# Antibody Fv designs against a Leucobacter Fe-S oxidoreductase

Target, Fe-S oxidoreductase from Leucobacter (possibly a single domain): MQLGTRWRVGQPPHASVPGALLPLIAAAERQHPEASAWTLTWLEGRPRCALDDLLLVTLDGTESLRASADAPDEDDDDWLS

Starting Fv, numbered sequentially along each chain: VH: QVQLVQSGAEVKKPGSSVKVSCKASGGSIRKEIISWVRQAPGQGLEWMGWILQIAGFTNYAQKFQGRVIITADESSNTAYMELNSLKSEDTAVYYCAKESPVELSVPGPGWAWYIDIWGQGTMVTVSS VL: DIVLTQTPLSLPVSLGDQASISCRSSQSLVYNGSNNYLHWYLQKPGQSPKLLIYKVSNLASGVPDRFSGSGSGTDFTLKISRVEAEDLGVYFCSQSQRNPEFTFGAGTKLELK

A model of the two together, with the target as the first chain:
């Protein structure tokens, strides 16, 4: 497991973050205004930006990191589940 | 440049629902933030909610929570806003709009969003 | 919610006049010490609104340089150095800072005397 590169919400993403992720990172900060920090990791050459323990941003979109295990069944589309 | 074309005017009875469409051309709606804003006659603008389909994000203004449903269909490149349980005070022009973040190529603290491109508007009249 | 208060609500002018429109926010719009997410829109008669100025002072594409924006914190101003006929309509300020919600001012109608 590689150590991740981190930066705070509201600050410029680390220079190694691919530009293609920037629109999703901006939208994720809007979706989660109380989130605090990002962590960039790489899996098989693919970038993965985690927002706290809430959300993972990749080139394919976003993925929830926690809510489905604890969430009731609901049709609210605020989360990927 | 993206263009947004909305469905035509509608006249509705109180208690019914309306579903307004917003078709994009010149770009894909899937990767765009689409917001809905309404303007009652002689009044200001009121933001209703937004969708970003690729991310699975949808948010509604508190005033409309529970009555509004915003969706998008990437195969037809069209966004939709459905407003349920209509009242006479829901009479307004309804706009779909594309938002843009402030310059993503220049790193900066706290990116902002603004409404970049507006549809032509859809008049919805609710009368008994 | 953040309330934006515009003054005046109606601004009669002659072509060639300078015009000034004020927008006051109920809460500071400063983010990270310097950025203000206050925007200006123009709605011409019979048209949808269009972006004029974003982040206080940045002109949207195609907007002539006779338009300028200024301000910080709670007090913001849009100025037109020399009003032309195409500038007539309703001007709205808008904020996008404190939550996912946008709020708008009530509008200022720029109209001929």
């Amino acid at each position: 497991m590689q150590l991740g590169t981190r930066w705070r919400v509201g600050q410029p993403p680390h220079a190694s973050v691919p530009g293609a992720l920037l629109p999703l990172i901006a939208a994720a900060e809007r979706q989660h205004p109380e989130a605090s920090a990002w962590t960039l990791t790489w899996l098989e050459g693919r970038p993965r930006c985690a927002l706290d323990d809430l959300l993972l941003v990749t080139l394919d979109g976003t993925e929830s990191l926690r809510a489905s295990a604890d969430a009731p069944d609901e049709d609210d589309d605020d989360w990927l589940s | 440049q993206v263009q947004l074309v909305q469905s035509g005017a509608e006249v509705k009875k109180p208690g019914s629902s309306v579903k307004v469409s917003c078709k994009a051309s010149g770009g894909s709606i899937r990767k765009e933030i689409i917001s809905w804003v309404r303007q009652a006659p002689g009044q200001g603008l009121e933001w209703m909610g937004w969708i970003l389909q690729i991310a699975g994000f949808t948010n509604y203004a508190q005033k409309f929570q529970g009555r509004v449903i915003i969706t998008a269909d990437e195969s037809s490149n069209t966004a939709y806003m459905e407003l349920n349980s209509l009242k006479s005070e829901d009479t307004a022009v309804y706009y779909c709009a594309k938002e843009s973040p402030v310059e993503l190529s220049v790193p900066g603290p706290g990116w902002a969003w603004y409404i970049d491109i507006w549809g032509q508007g859809t008049m919805v009249t609710v009368s008994s | 919610d953040i309330v934006l208060t515009q003054t005046p609500l109606s601004l009669p002018v002659s072509l060639g006049d300078q015009a000034s429109i004020s927008c006051r926010s109920s809460q500071s719009l400063v983010y990270n010490g310097s950025n203000n997410y206050l925007h200006w829109y123009l709605q011409k008669p019979g048209q949808s609104p269009k972006l004029l100025i974003y982040k206080v002072s940045n002109l949207a594409s195609g907007v002539p340089d006779r338009f300028s924006g200024s301000g910080s914190g709670t007090d913001f101003t849009l100025k037109i150095s020399r009003v032309e006929a195409e500038d007539l309509g309703v001007y709205f300020c808008s904020q996008s800072q404190r939550n996912p919600e946008f709020t708008f001012g009530a509008g200022t109608k720029l109209e001929l005397k």

All structures and binding outcomes here are computer predictions, not measurements.

## Heavy-chain loops CDR-H2 and CDR-H3

The first design changes heavy-chain Ala55→Ile in CDR-H2, and computed binding goes down sharply from the start. Ala55 forms a backbone hydrogen bond with target Thr62, whereas the variant cannot be placed reliably on the target. A bulky, branched side chain may prevent the close approach this bond needs. Alanine stays.

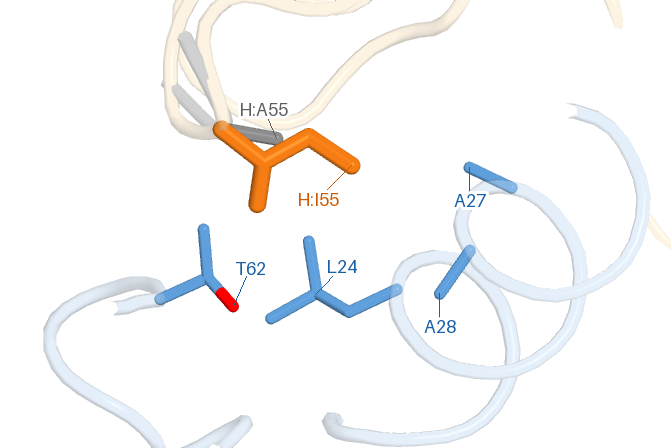
Heavy-chain Ala55→Ile, with the old side chain in gray, the new one in orange and target Leu24, Ala27, Ala28 and Thr62 in blue. Each close-up shows one of several predicted models, with close polar atoms joined by dashes; the discussion ignores those that don't recur across predictions.

Heavy-chain Phe57→Ile, in the same loop, is predicted to be very harmful. The phenylalanine ring rests against Ala27, Ala28 and Gln31 of the target helix and Leu55 of a target strand. With isoleucine, no dependable complex emerges, suggesting that hydrophobicity without the ring's reach and flat face is insufficient. The starting design remains the best so far.

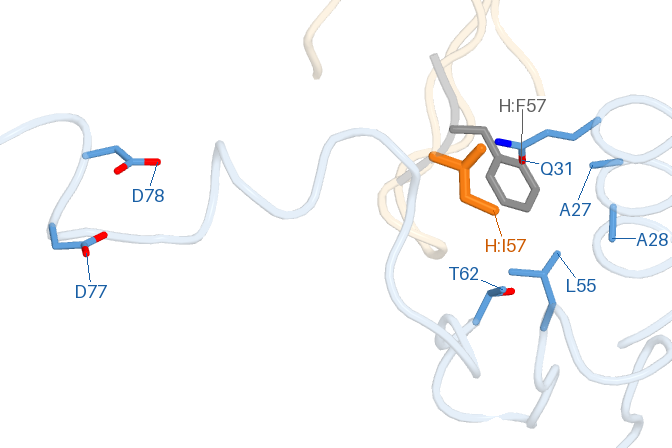
Heavy-chain Phe57→Ile near target Ala27, Ala28, Gln31 and Leu55.

With heavy-chain Glu103→Phe and Pro107→Phe together in CDR-H3, computed binding goes up. Glu103 has no lasting contact, while Phe103 lies along the target loop of Gly10, Gln11 and Pro12, where exposed backbone and a proline ring plausibly suit an aromatic partner. Position 107 gives up a faint contact with target Pro12. Elsewhere, heavy-chain Ile54 meets target Asp60 and Gly61, heavy-chain Pro101 meets target Ala26, and heavy-chain Leu104 leaves target Pro23. The contacts point toward Phe103, but neither change is tested alone. Both are carried forward.

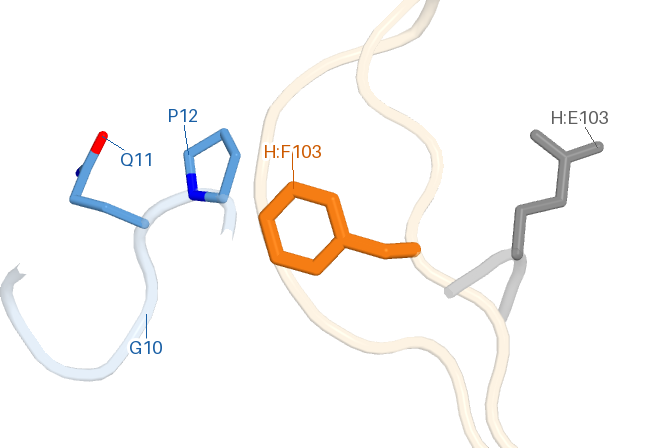
Heavy-chain Glu103→Phe beside target Gly10, Gln11 and Pro12, with the old binder overlaid on the new pose.

Heavy-chain Trp111→Gln, also in CDR-H3, is predicted to be harmful relative to this new best design. Tryptophan spans target Pro13, Leu22, Ala26 and Glu29, bridging loop and helix, and hydrogen-bonds to Glu29. Glutamine only grazes Glu29, probably being too small and polar to cover the patch. Heavy-chain Trp50 and Pro101 also lose their contacts with target Ala27 and Ala26, respectively, and light-chain Pro100 loses a backbone hydrogen bond to target Arg30. The change is dropped.

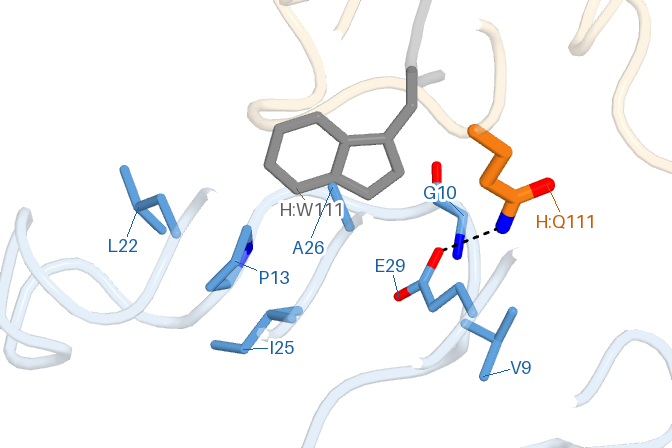
Heavy-chain Trp111→Gln among target Pro13, Leu22, Ala26 and Glu29.

Computed binding also goes down with heavy-chain Trp111→Tyr. Tyrosine keeps contact with target Pro13, Ala26 and Glu29, but loses Leu22 and the hydrogen bond. The site appears to favor the larger indole and its NH donor over a single ring, so tryptophan stays.

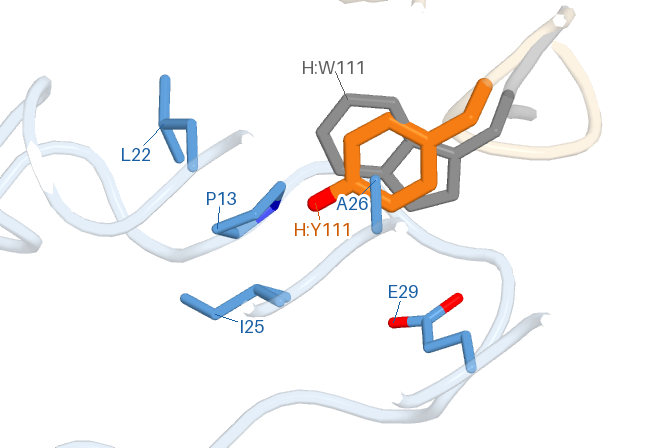
Heavy-chain Trp111→Tyr with target Pro13, Leu22, Ile25, Ala26 and Glu29.

## The light-chain loops and CDR-H2

Light-chain Phe102→Met in CDR-L3 is predicted to be harmless but brings no gain, and is not kept. The ring's marginal contact with target Arg30 disappears, as does a hydrogen bond from light-chain Asn32 to the backbone of target Gly10. Neither seems to contribute much.

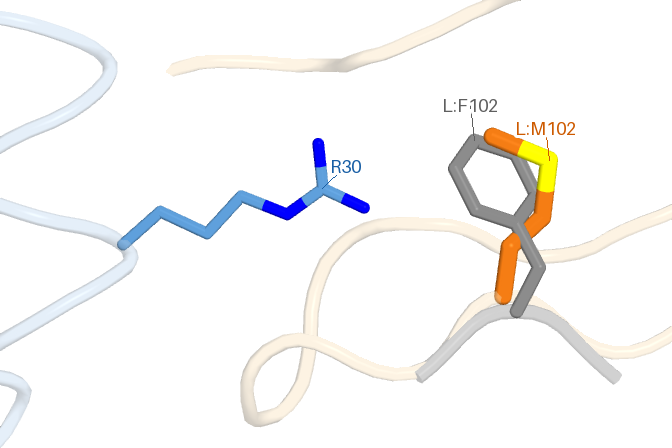
Light-chain Phe102→Met beside target Arg30.

With light-chain Phe102→Tyr, computed binding goes down. Either ring only brushes target Arg30. Light-chain Asn99 gains contact with that arginine and a hydrogen bond to its backbone, while heavy-chain Trp50 loses target Ala27. Since methionine is tolerated, the added hydroxyl may disturb nearby packing, though the contacts give no clear explanation. Phenylalanine is retained.

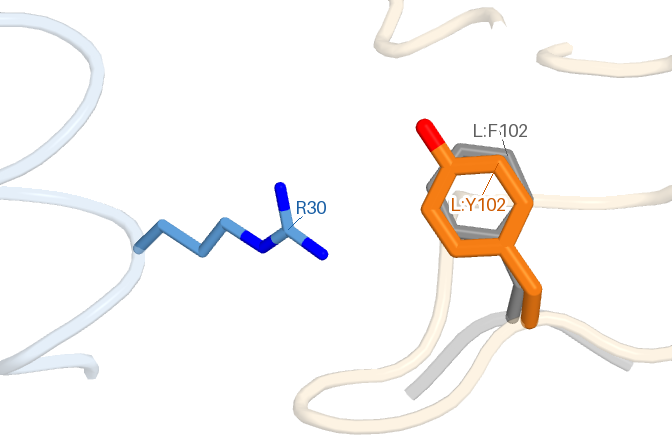
Light-chain Phe102→Tyr beside target Arg30.

Combining heavy-chain Phe57→Asn with light-chain Arg98→Ala in CDR-L3 is predicted to be very harmful. No reliable binding arrangement remains. Arg98 only skims target Arg30 and Pro33 beforehand, whereas Phe57 covers a largely nonpolar patch that a small amide would fill poorly. Loss of the ring is a plausible cause, but the effects are not separated, and both changes are discarded.

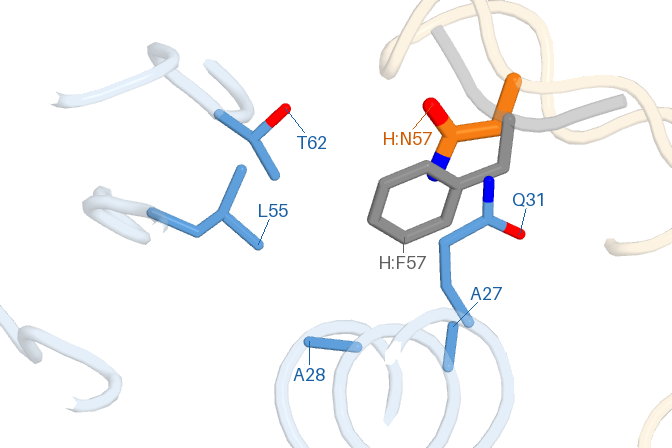
Heavy-chain Phe57→Asn, overlaid on the earlier design's pose, near target Ala27, Ala28, Gln31 and Leu55.

Light-chain Tyr31→Leu in CDR-L1 leaves computed binding about the same. Tyrosine just reaches target Gly10, and leucine has no persistent contact. The bond from light-chain Asn32 to Gly10 is again lost without evident cost, suggesting that this edge bears little load. The best design so far keeps tyrosine.

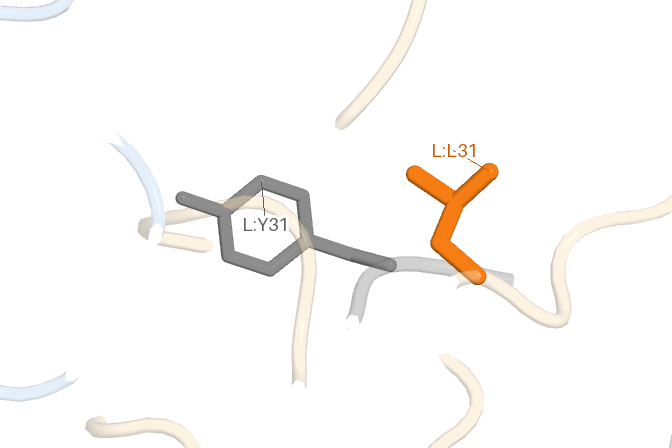
Light-chain Tyr31→Leu, with the old binder overlaid on the new pose and no target residue close enough to draw.

When heavy-chain Phe57→Ile is paired with heavy-chain Asn59→His, computed binding goes down steeply. In the best design so far, Asn59 makes only a glancing contact with target Gln31, next to the Phe57 patch. The variant has no trustworthy placement and is set aside. Isoleucine alone has that effect on the starting design, so histidine evidently offers no rescue, and its own effect is unknown.

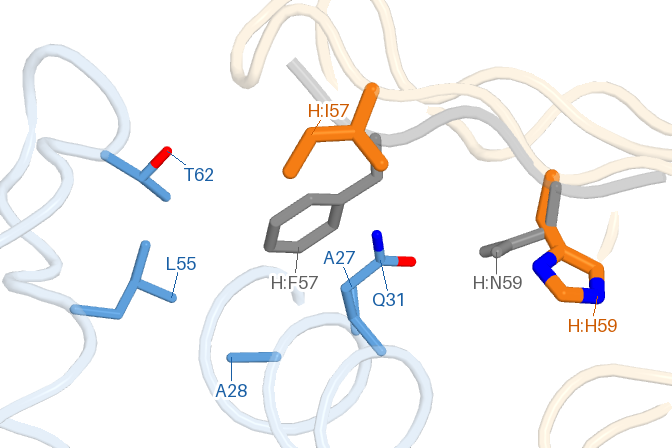
Heavy-chain Phe57→Ile and Asn59→His, overlaid on the earlier design's pose, near target Ala27, Ala28, Gln31 and Leu55.

Heavy-chain Phe57→Leu with Asn59→Asp is likewise predicted to be very harmful. The complex is too uncertain to assign new contacts, and neither change is kept. Leucine lacks the flat face that phenylalanine presents to the helix, and aspartate adds a charge near target Gln31. Either could matter, although every design lacking the ring at position 57 fares similarly.

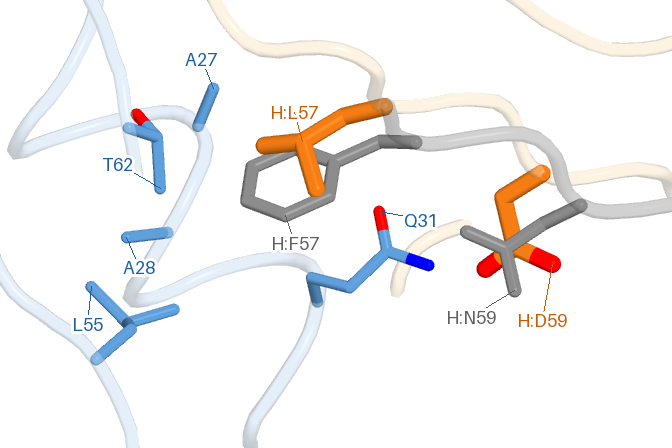
Heavy-chain Phe57→Leu and Asn59→Asp near target Ala27, Ala28, Gln31 and Leu55.

Heavy-chain Ile54→Pro in CDR-H2, together with light-chain Asn99→His in CDR-L3, sends computed binding far down. Ile54 leans on target Asp60 and Gly61, while Asn99 has no stable contact. The variant yields no credible bound structure and is dropped. Proline might distort the backbone beside the bond from heavy-chain Ala55 to target Thr62, but a role for histidine cannot be excluded.

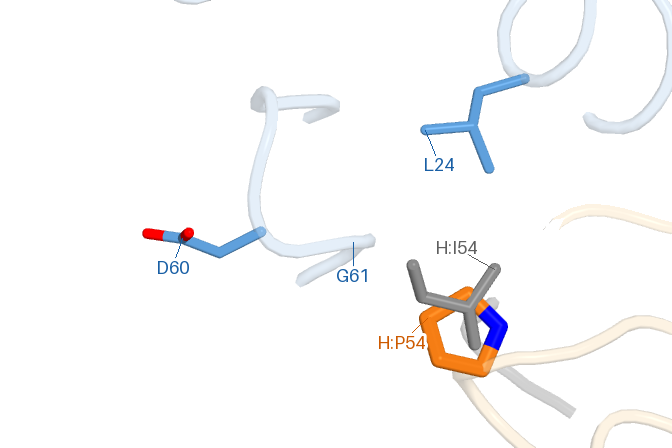
Heavy-chain Ile54→Pro, overlaid on the earlier design's pose, near target Leu24, Asp60 and Gly61.

## Heavy-chain residues facing the target helix

Computed binding goes down with heavy-chain Asn59→Leu and Trp111→Leu. Leu59 stays peripheral, brushing target Arg30 as well as Gln31. Leu111 contacts target Gly10 instead of tryptophan's broad patch across loop and helix. Heavy-chain Thr58 gains a backbone hydrogen bond to target Gln31, and heavy-chain Ile54 loses target Asp60. The result fits a preference for the large indole without isolating it, and both changes are discarded.

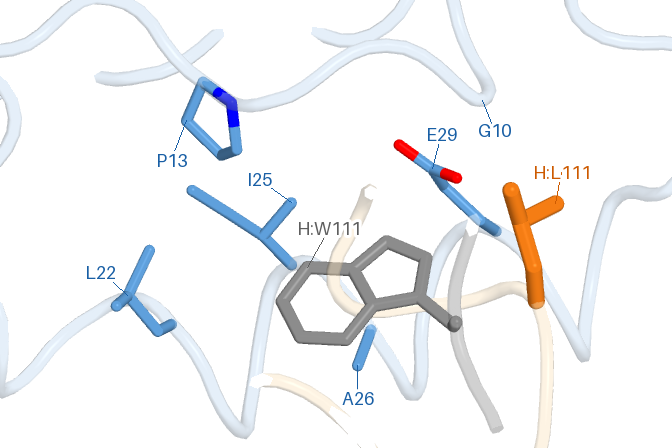
Heavy-chain Trp111→Leu among target Gly10, Pro13, Leu22, Ala26 and Glu29.

Heavy-chain Leu52→Phe in CDR-H2 is predicted to be helpful. Leucine scarcely reaches target Leu24 and Ala27, whereas phenylalanine sits against both and adds Pro23. The larger ring probably fills space over the nonpolar start of the helix. This apparently outweighs losing the contact of heavy-chain Ile54 with target Gly61 and the bond from light-chain Asn32 to target Gly10. The change joins the best design so far.

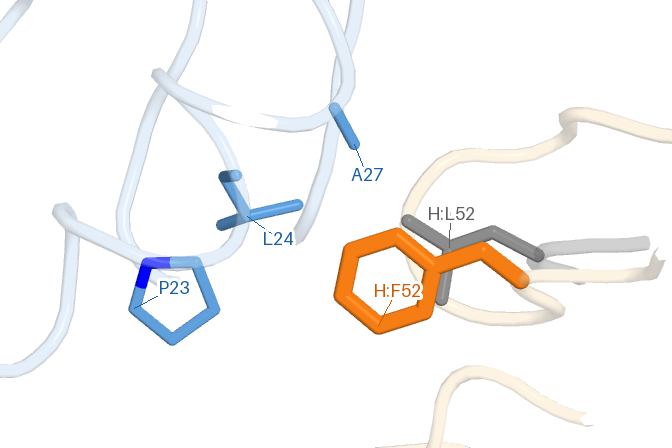
Heavy-chain Leu52→Phe beside target Pro23, Leu24 and Ala27.

## CDR-H3 and its neighbors

Heavy-chain Phe107→Pro, which restores the starting residue, is combined with heavy-chain Ala112→Ile, and computed binding goes up. Neither position holds a lasting target contact before or after, so the contacts do not explain the gain. Proline and branched isoleucine might steady the loop around heavy-chain Trp111 and Trp113. Both changes are carried forward.

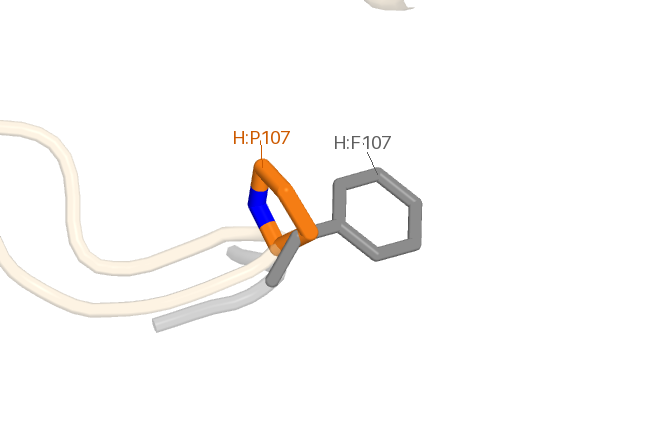
Heavy-chain Phe107→Pro, with no target residue close enough to draw.

Heavy-chain Trp111→Asp is predicted to be very harmful. Tryptophan's coverage of target Pro13, Leu22 and Ala26 shrinks to a slight touch on Ala26, and the antibody shifts. Heavy-chain Phe103 trades target Gly10 and Gln11 for Leu22, heavy-chain Pro101 loses target Ala26, and light-chain Glu101 gains a salt bridge to target Arg30. A short, negative side chain probably suits this nonpolar patch poorly, especially near target Glu29. Tryptophan stays.

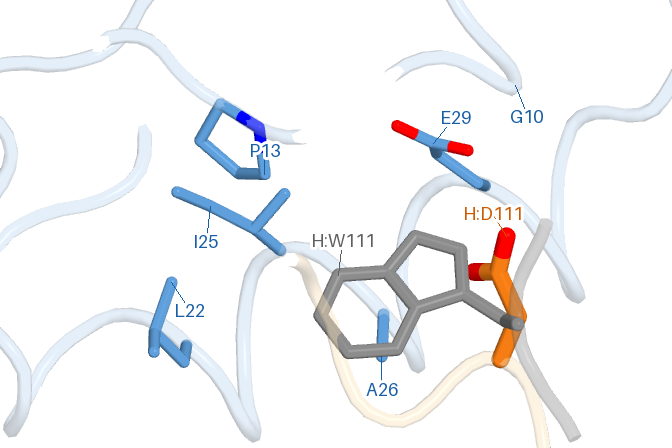
Heavy-chain Trp111→Asp among target Pro13, Leu22, Ala26 and Glu29.

With heavy-chain Ile33→Ala in CDR-H1 and Glu99→Tyr in CDR-H3, computed binding goes down. Position 33 has no regular target contact in either form. Glu99 forms a salt bridge with target Arg30, and neutral tyrosine supplies no steady replacement. Heavy-chain Ile54 gains target Leu24, Gly61 and a backbone bond to Thr62, while heavy-chain Ala55 loses its Thr62 bond and heavy-chain Trp50 loses target Ala27. The missing charge pair is a likely contributor, though the smaller residue at 33 could also loosen the loops. Neither change is kept.

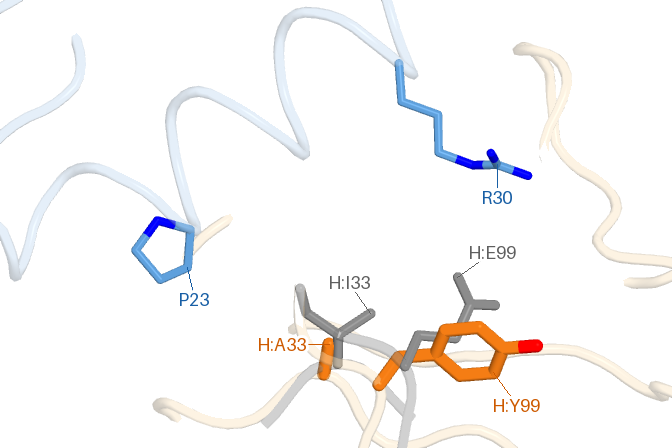
Heavy-chain Glu99→Tyr and Ile33→Ala with target Pro23 and Arg30.

Heavy-chain Phe103→Asp with light-chain Arg98→His is predicted to be very harmful. Asp103 loses the ring's contacts with target Gly10, Gln11 and Pro12, and His98 lacks the hydrogen bond that Arg98 now makes to the backbone of target Pro33. The antibody repositions: heavy-chain Thr58, Leu104 and Pro107 gain contacts, while heavy-chain Ile54, Pro101 and Trp113 lose target Asp60, Ala26 and Ala27, respectively. Either change may remove an anchor, and both are dropped.

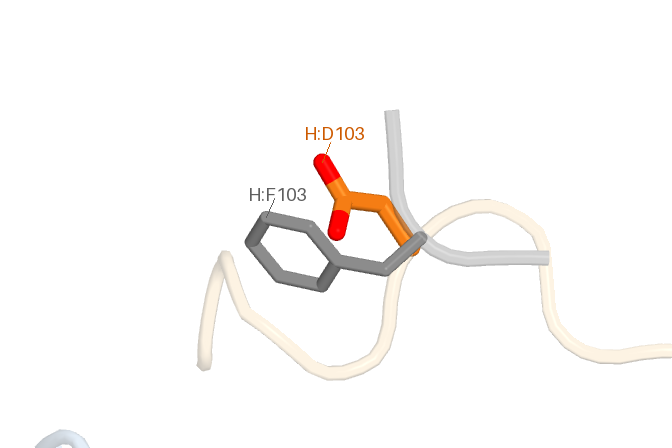
Heavy-chain Phe103→Asp, with the old binder overlaid on the new pose and no target residue close enough to draw.

## The whole interface

The best design overall carries heavy-chain Leu52→Phe, Glu103→Phe and Ala112→Ile, with Pro107 restored and the light chain unchanged. Its computed binding is far above that of the start, and its interface is predicted with confidence.

Final Fv: VH: QVQLVQSGAEVKKPGSSVKVSCKASGGSIRKEIISWVRQAPGQGLEWMGWIFQIAGFTNYAQKFQGRVIITADESSNTAYMELNSLKSEDTAVYYCAKESPVFLSVPGPGWIWYIDIWGQGTMVTVSS VL: DIVLTQTPLSLPVSLGDQASISCRSSQSLVYNGSNNYLHWYLQKPGQSPKLLIYKVSNLASGVPDRFSGSGSGTDFTLKISRVEAEDLGVYFCSQSQRNPEFTFGAGTKLELK

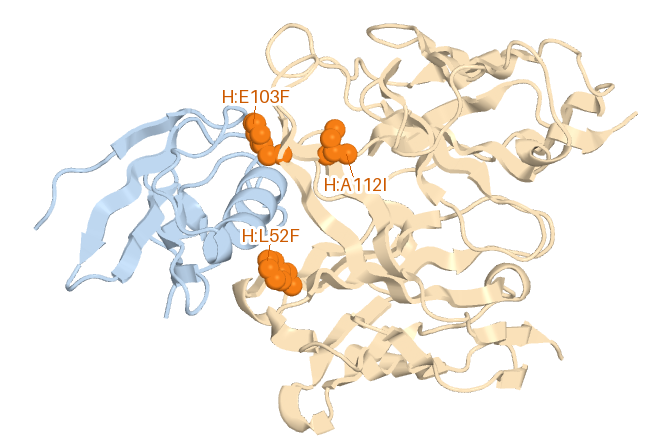
The final complex, with the target in pale blue, the binder in pale orange and side chains that differ from the start as orange spheres.

The predictions favor broad aromatic coverage of the target helix from Leu22 to Gln31, supplied by heavy-chain Trp50, Phe52, Phe57, Trp111 and Trp113. Single changes support phenylalanine at 52 and 57 and tryptophan at 111, while the case for Trp50 and Trp113 rests on contacts alone. Paired changes are consistent with a ring at heavy-chain 103 against target Gly10 to Pro12, an acid at heavy-chain 99 opposite target Arg30, and Pro107 with Ile112 within CDR-H3.

Modelled hydrogen bonds border this core, linking heavy-chain Ala55 and Asn59 to target Thr62 and Gln31, and light-chain Arg98 and Pro100 to target Pro33 and Arg30. The light chain tolerates leucine at 31 and methionine, though not tyrosine, at 102. In the heavy chain, the predictions favor keeping position 55 small and avoiding nonaromatic residues at 57 and smaller or charged residues at 111. Less directly, they also argue against proline at 54 and an acid at 103.